The chemical problem at this site is a mixed surface: an oily stretch of helix lies among acidic and basic side chains, and a binder has to cover the oil without stranding the charges. The target is a response regulator receiver domain-containing protein from Pseudoduganella, and the binder is an antibody Fv. All the structures and binding effects here are inferred by computation, not observed in an experiment.

Target sequence: MTLPLPRILVVDDNRDAADILAELLTLHGMTARAVYGGAEAIAFAALYEPHLVLLDLGMPEVDGYAVARALRSQPGNQPYIVALTAWDDVATQVRVREAGFNRHVAKPSSLPAILRIIGEHAKVAPDGARAEEPAAPPGGQPPVAG

Starting design: VH: QVQLVQSGAEVKKPGASVKVSCKASGYAFSAYALSWVRQAPGQGLEWMGVIYHQNITLYAQKLQGRVTMTTDTSTSTAYMELRSLRSDDTAVYYCARVRRRGFDVWGQGTTVTVSS VL: DIQMTQSPSSLSASVGDRVTITCRASEDISDFLSWYQQKPGKAPKLLIYAADNLETGVPSRFSGSGSGTDFTLTISSLQPEDFATYYCQQTFNGVTFGQGTKLEIK

Predicted complex (target, then binder):
Amino acid sequence: MTLPLPRILVVDDNRDAADILAELLTLHGMTARAVYGGAEAIAFAALYEPHLVLLDLGMPEVDGYAVARALRSQPGNQPYIVALTAWDDVATQVRVREAGFNRHVAKPSSLPAILRIIGEHAKVAPDGARAEEPAAPPGGQPPVAG
Amino acid sequence: QVQLVQSGAEVKKPGASVKVSCKASGYAFSAYALSWVRQAPGQGLEWMGVIYHQNITLYAQKLQGRVTMTTDTSTSTAYMELRSLRSDDTAVYYCARVRRRGFDVWGQGTTVTVSS
Amino acid sequence: DIQMTQSPSSLSASVGDRVTITCRASEDISDFLSWYQQKPGKAPKLLIYAADNLETGVPSRFSGSGSGTDFTLTISSLQPEDFATYYCQQTFNGVTFGQGTKLEIK
């Protein structure tokens, strides 16, 4: 038996783009699902518990930043979150980091780049496990309690 | 201990609305999503939807437009309102906590009877 | 919507028997499958989550297996308290329950 593959959630209000990416990831052996809005993503993540989220920033109503904050507030569900962005400027990079994303990828996203990120960061971890820290901080301290 | 306690049985006429409550205790209410499931007499389980903190919801497509799920975090209580009731809405209505991709704790159920 | 089909719809078995119940999804749902036990007049009780993880407090005679479209719940040695209806549930795309399997003790 091979090791379980990561659970991938693709969030993009462009339904065709989300579906195509989820299908391509599935063809590469991943478990992947597409959802098409920020509110849907937050509610569905409680059912799905993704290991990695590919998350479009520019969605109407509930944008990608709001989704990232909401996912970070859920207990025991700390996915690796990749922002899909049309921009790569410094202001976007700062906003992305501050909202709790782990990484960003410029759109249009190449499948090889996404697969590389998945292979590097989406190892299956025990659900609900709280490691001491998300990656030991370099010379840093544990997060403030609370 | 984790517990979900639901409101009492309801008898309604067709066209009316019903609002069922689900009071949580023993866990951080806002941290977990809560789902509603119903069961018609002699039938299986039917998912109605899920709510996460501050009215972030996903509804079963069959019920979209007729159901509203809300929460009151100050009382750790979730609500499910079903409108324009029909006789085939007669069922036991359950709330359940979502955890680890399962519904791990269930309320005792609320019987709703819709009859003319 | 993803349809979940359980087999059999009902079965009778004796105390001590090994019982298997199957659940088939209409499309690949990976391991997004849970099993529930429901006794008459009671709420369902979670037995297995994520296809094969035993919920806390559930006896070890219960086990789950499968991935993709075909899933199995096994009771290795049936006990009198296992008389119930069993439901599978997918959470991969929305939520769908199987129609249930009624287990009667001979």
């Amino acid at each position: 038996m091979t090791l379980p593959l990561p659970r991938i959630l693709v969030v993009d209000d462009n339904r065709d783009a989300a579906d195509i990416l989820a299908e391509l990831l599935t063809l590469h052996g991943m478990t992947a699902r597409a959802v098409y809005g920020g509110a849907e993503a937050i509610a569905f993540a409680a059912l799905y518990e993704p290991h990695l989220v590919l998350l479009d920033l520019g969605m109407p109503e509930v944008d990608g930043y709001a989704v990232a904050r909401a996912l970070r507030s859920q207990p025991g569900n700390q996915p690796y979150i990749v922002a899909l962005t049309a921009w790569d400027d410094v202001a976007t990079q700062v906003r992305v980091r501050e909202a709790g994303f782990n990484r960003h990828v410029a759109k249009p996203s190449s499948l090889p780049a996404i697969l590389r990120i998945i292979g590097e960061h989406a190892k299956v971890a025990p659900d609900g496990a709280r490691a001491e820290e998300p990656a030991a901080p370099p010379g840093g301290q544990p997060p403030v309690a609370g | 201990q984790v517990q979900l306690v639901q409101s009492g049985a309801e008898v309604k006429k067709p066209g009316a609305s019903v609002k069922v409550s689900c009071k949580a205790s023993g866990y951080a209410f806002s941290a977990y999503a809560l789902s509603w499931v119903r069961q018609a007499p002699g039938q299986g389980l039917e998912w109605m939807g899920v709510i996460y903190h501050q009215n972030i919801t996903l509804y079963a497509q069959k019920l979209q437009g007729r159901v509203t799920m809300t929460t009151d975090t100050s009382t750790s209580t979730a609500y499910m309102e079903l409108r324009s009731l029909r006789s085939d809405d007669t069922a036991v209505y359950y709330c359940a906590r979502v955890r680890r991709r399962g519904f791990d704790v269930w309320g005792q159920g609320t019987t709703v009877t819709v009859s003319s | 919507d993803i349809q979940m089909t359980q087999s059999p719809s009902s079965l009778s078995a004796s105390v001590g028997d090994r019982v298997t119940i199957t659940c088939r999804a209409s499309e690949d749902i990976s391991d997004f499958l849970s099993w529930y036990q429901q006794k008459p007049g009671k709420a369902p009780k979670l037995l297995i989550y994520a296809a094969d993880n035993l919920e806390t407090g559930v006896p070890s005679r219960f086990s789950g297996s499968g991935s993709g479209t075909d899933f199995t719940l096994t009771i290795s040695s049936l006990q009198p308290e296992d008389f119930a209806t069993y439901y599978c549930q997918q959470t991969f795309n929305g939520v769908t329950f199987g129609q249930g399997t009624k287990l009667e003790i001979k």

Binder residues carry the label VH or VL, and unlabelled residues belong to the target. Numbering runs sequentially along each chain. Every new design is made from, and compared with, the best one so far, called the working design.

At the outset, VH V98, VH F103 and VL V95 gather around the target's helical L47. CDR-H2 lies along the same helix and reaches over to S73 and Q74, while the light chain meets the strand carrying T31 and R33.

Problem: How do VH I56N, VL G94N and VL V95R together look for binding?

Solution: Very poor; predicted binding deteriorates sharply. VH I56 in CDR-H2 had rested against A39, I42 and A43, while in CDR-L3, VL V95 met L47 and VL G94 grazed F44. The variant cannot be placed reliably, so its contacts are unknown. Polar and charged groups plausibly suit this oily helix badly, but no single substitution can be blamed.

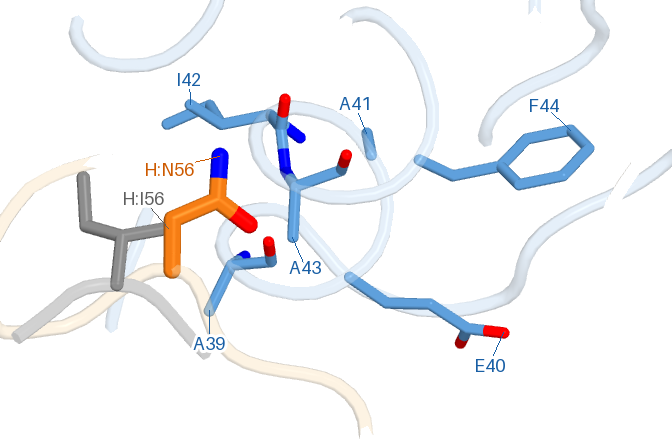
VH I56N near A39, I42 and A43, with the variant laid onto the earlier pose; the old side chain is gray, the new one orange and target residues blue. In every panel, a dashed line is a polar contact in that particular model; the text follows the consensus of the predictions, so the two can differ.

Problem: Do VH A31M, VH Y52L and VH R101T do anything to binding?

Solution: Yes, they are predicted to weaken it greatly. VH A31 in CDR-H1 had touched P75, and VH Y52 in CDR-H2 had lain against I42 and Q74 while hydrogen bonding to S73. VH R101 in CDR-H3 had stretched along R7, Y48 and E49, despite sharing R7's charge. No dependable pose emerges, and the effects of the three substitutions cannot be separated.

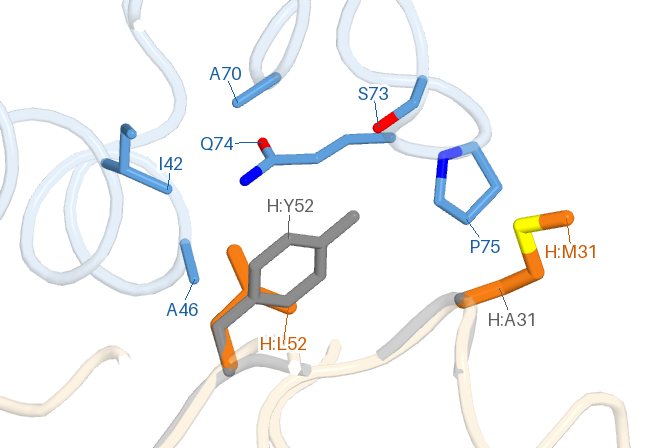
VH Y52L and VH A31M near I42, S73, Q74 and P75, with the variant laid onto the earlier pose.

Problem: After VH V50W, does the binder attach better than before?

Solution: No, it is expected to attach far less well. VH V50 in CDR-H2 only brushed A43 and L47. Tryptophan might seem a way to fill that gap, but the model no longer settles on a binding position. The likely explanation is that the indole ring needs more room than this spot offers.

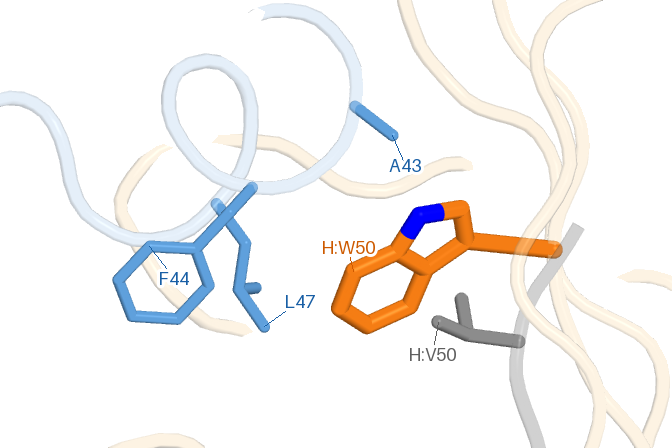
VH V50W beside A43, F44 and L47.

Problem: Does VL G94Y reduce how well the binder holds on?

Solution: No, the modelled hold becomes firmer. Glycine at this CDR-L3 position has no side chain and scarcely reached F44. Tyrosine extends to E40 and hydrogen bonds with it. A hydroxyl on a long, rigid ring is a good partner for a carboxylate, which probably explains the gain. VL G94Y enters the working design.

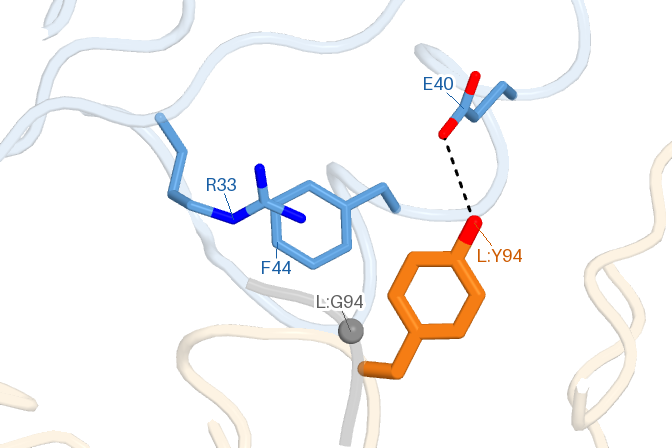
VL G94Y with R33, E40 and F44.

Problem: How does VH R100W look for binding?

Solution: Very poor; computed binding falls steeply. VH R100 in CDR-H3 had hydrogen bonded to E49 through its backbone, and the tryptophan variant has no trustworthy pose. Tryptophan could in principle make the same backbone bond, so the old contact does not explain the loss. Its bulk may disturb the loop, or the positive charge may matter beside acidic E49.

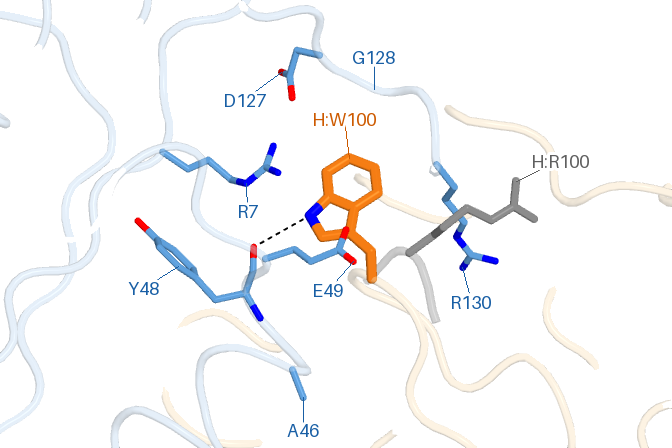
VH R100W near Y48, E49, D127 and R130.

Problem: Does VL Y94H do anything to binding?

Solution: Yes, it weakens it in the prediction. The hydrogen bond to E40 disappears, leaving histidine in faint contact with F44, and neighbouring VL N93 loses its hydrogen bond to R33. Histidine is aromatic and can donate a hydrogen bond, but it is shorter than tyrosine. Like glycine, it seems to lack the reach for E40, so tyrosine stays.

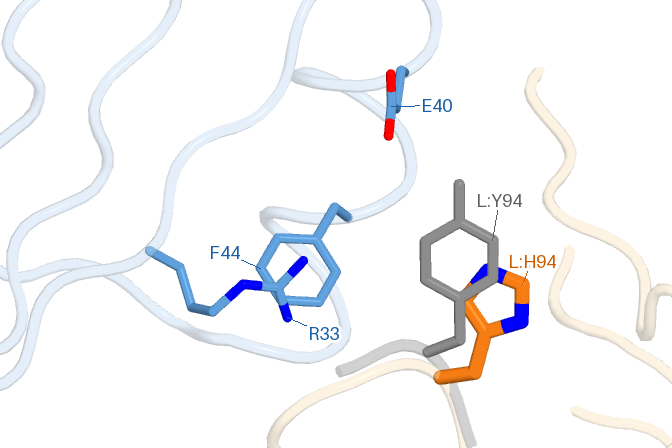
VL Y94H with R33, E40 and F44.

Problem: With VH Y52N, does the binder attach better than before?

Solution: Yes, it is predicted to attach better. The tyrosine had pressed against I42 and Q74, which the smaller asparagine only skims. VH Q54 gains a hydrogen bond to S73, while VH A31 loses contact with P75. Removing the ring may let CDR-H2 settle more comfortably against the target. The working design now carries VH Y52N as well as VL G94Y.

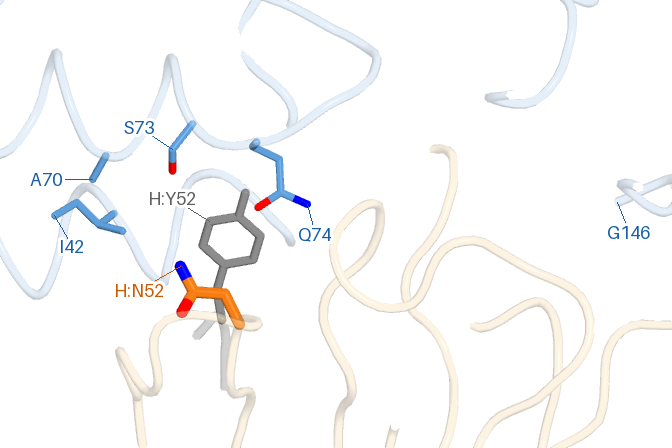
VH Y52N near I42, S73 and Q74.

Problem: Does VL F92E loosen the binder's hold?

Solution: No, the computed hold is about the same. The CDR-L3 phenylalanine had lain against T31, R33 and Y48, with a backbone hydrogen bond to R33. Glutamate replaces those contacts with a salt bridge to R33, and VL E27 forms one too, but VL N93 loses its bond to that arginine. The charge pairing apparently just offsets what is surrendered, and phenylalanine is kept.

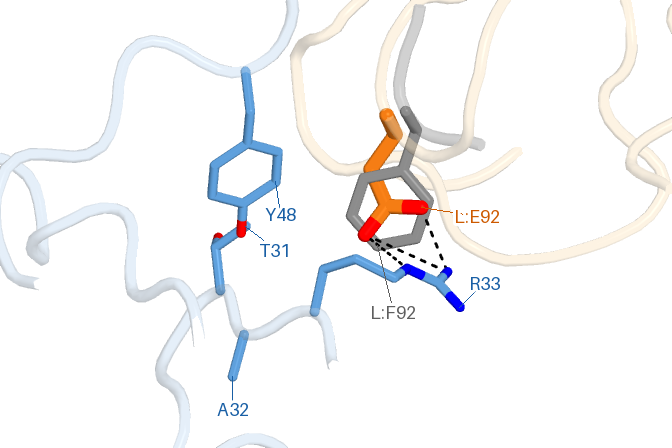
VL F92E with T31, A32, R33 and Y48.

Problem: How does VH G26S look for binding?

Solution: Unremarkable, with predicted binding essentially unchanged. Neither glycine nor serine at this CDR-H1 position keeps up any contact with the target. VH A31 regains its touch on P75, with no evident benefit, and the substitution is not carried forward.

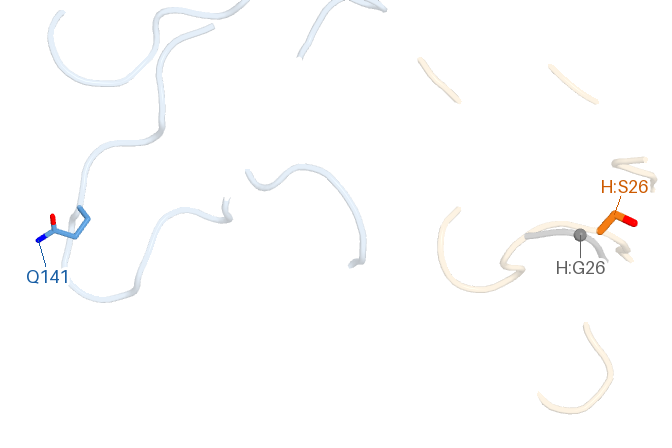
VH G26S with the target's Q141.

Problem: Does VH N52A do anything to binding at all?

Solution: Not really; it is neutral in the model. Asparagine had skimmed I42 and Q74, and alanine skims I42, A43 and A46. The hydrogen bond to S73 passes from VH Q54 to VH H53, which also meets A70, and VH A31 touches P75. Since alanine does about as well, asparagine's advantage over tyrosine probably comes from its size more than its amide. The working design keeps asparagine.

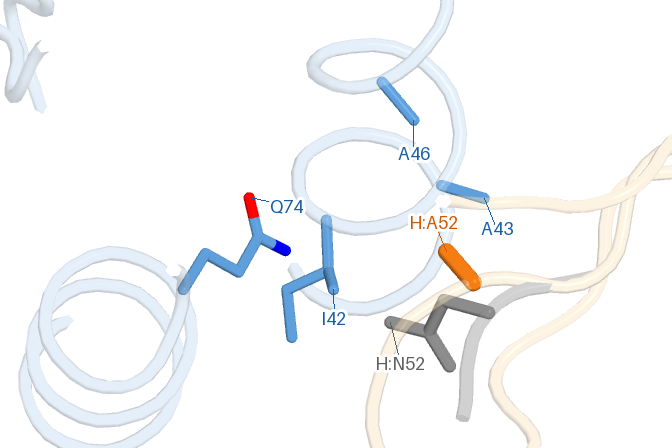
VH N52A near I42, A43, A46 and Q74.

Problem: After VH V50F, does the binder attach better than before?

Solution: No, it is expected to attach less well. In the working design, VH V50 now sits against L47. Phenylalanine contacts both A43 and L47, and VL T91 also meets L47, but VH F103 loses its contact there. The ring seems to displace an existing partner. Together with the tryptophan result, this suggests a space suited to valine and too tight for aromatics.

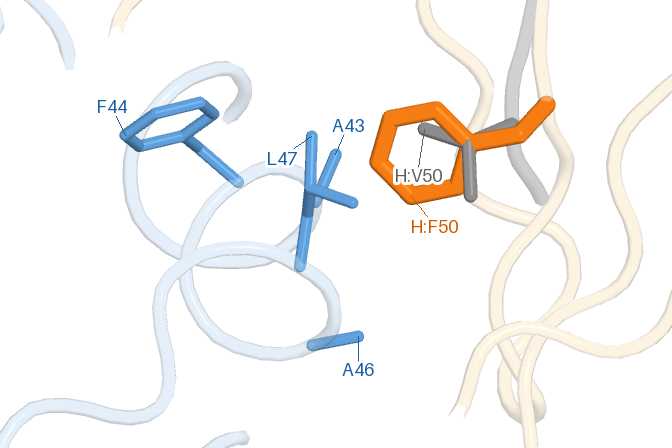
VH V50F beside A43, F44, A46 and L47.

Problem: Do VH A28T, VL F32L and VL T91I reduce the binder's hold?

Solution: No, the predicted hold becomes firmer. VH position 28 in CDR-H1 has no lasting target contact before or after. In CDR-L1, VL F32 had spanned R7, T31 and Y48, whereas leucine keeps only Y48. In CDR-L3, VL I91 grazes F44 and L47 as threonine did, and also brushes Y48.

The pose shifts, VH R101 gains a salt bridge with E49, and VL F92 trades contact with Y48 for A32. Aliphatic side chains may fit better around L47 and Y48, but none of the substitutions is tested alone. All three enter the working design.

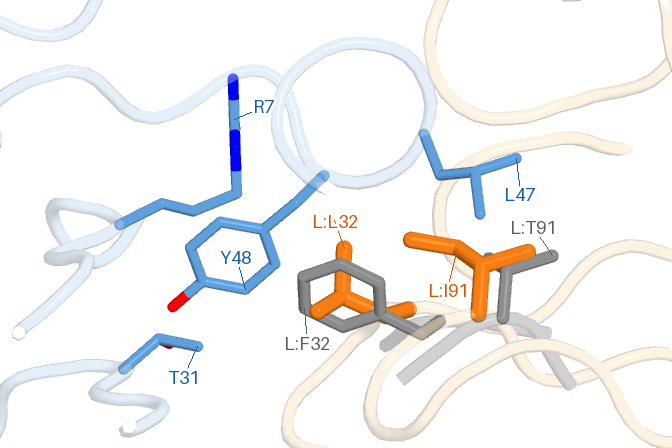
VL F32L and VL T91I with R7, T31, L47 and Y48.

Problem: How does VL N53K look for binding?

Solution: Unremarkable; modelled binding stays about level. The CDR-L2 asparagine lightly touched D127. Lysine could pair with that acid, but it makes no persistent target contact, and the pose shifts. A nearby opposite charge does not guarantee a salt bridge, and asparagine stays.

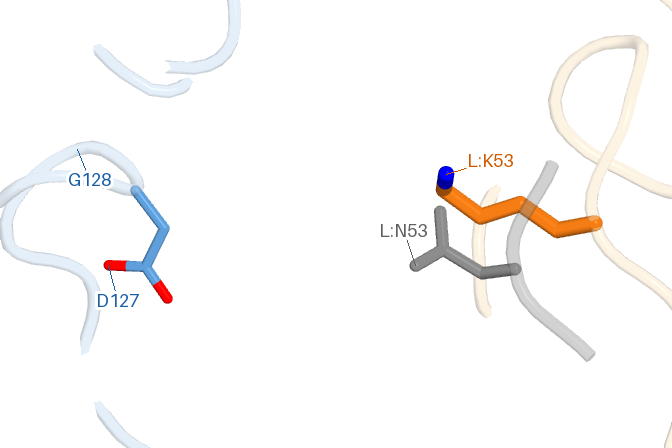
VL N53K near D127 and G128.

Problem: Do VH Q54D, VH R99G and VL N53K do anything to binding?

Solution: Yes, they are predicted to weaken it severely. VH Q54 had hydrogen bonded to S73, which the shorter aspartate hardly reaches. VH R99 in CDR-H3 had a salt bridge with E133, whereas glycine merely grazes E49. VL K53 again finds no lasting partner in place of the light touch on D127.

The pose moves, taking VH R101 away from R7 and Y48, although VH A31 now meets P75 and VH R100 rests against E49. Because VL N53K was neutral alone, suspicion falls on the VH substitutions, separately or together. The working design stands.

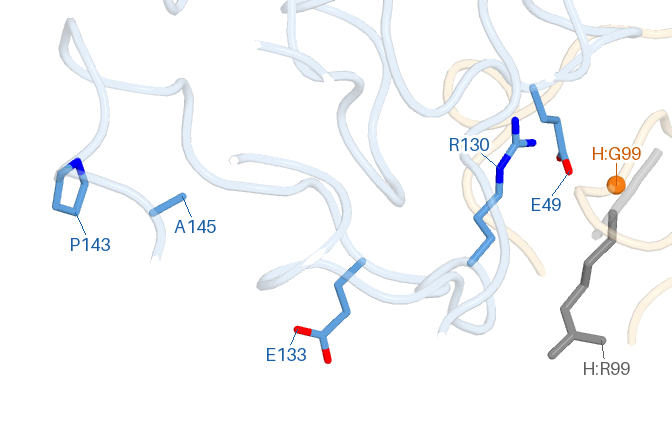
VH R99G near E49, R130 and E133.

The best design overall carries VH A28T, VH Y52N, VL F32L, VL T91I and VL G94Y. It is predicted to bind far better than the starting design, with a confidently modelled interface.

Final design: VH: QVQLVQSGAEVKKPGASVKVSCKASGYTFSAYALSWVRQAPGQGLEWMGVINHQNITLYAQKLQGRVTMTTDTSTSTAYMELRSLRSDDTAVYYCARVRRRGFDVWGQGTTVTVSS VL: DIQMTQSPSSLSASVGDRVTITCRASEDISDLLSWYQQKPGKAPKLLIYAADNLETGVPSRFSGSGSGTDFTLTISSLQPEDFATYYCQQIFNYVTFGQGTKLEIK

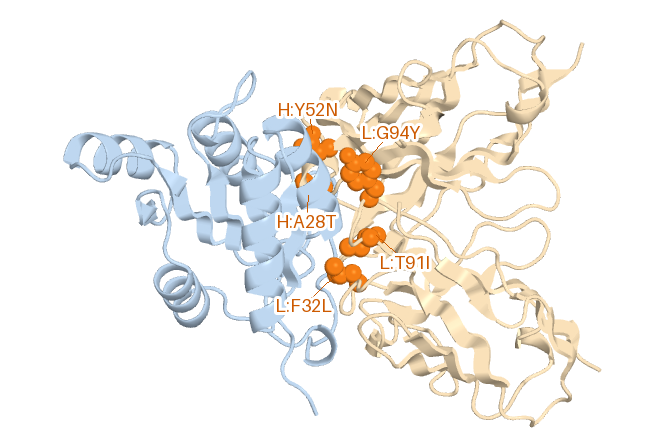
The final complex, with the target pale blue, the binder pale orange and side chains that differ from the start as orange spheres.

The predictions favor a hydrophobic centre of modest bulk. VH V50, VH V98, VH F103 and VL V95 surround L47, VH I56 covers A39, I42 and A43, VH L58 meets F44, and VL L32 lies against Y48. VH position 52 does better with a small residue, asparagine or alanine, than with tyrosine.

Around that centre, they favor polar groups that reach their partners: tyrosine at VL 94 for E40, a CDR-H2 hydrogen bond to S73, and arginines at VH 99 to 101 facing E49, D127 and E133. VL position 92 can engage R33 with either phenylalanine or glutamate.

The predictions argue against large aromatics at VH 50, tryptophan at VH 100, and glycine or histidine at VL 94. Less certainly, since the evidence comes from combined substitutions, they also discourage making the helix-facing residues polar or stripping arginines from CDR-H3.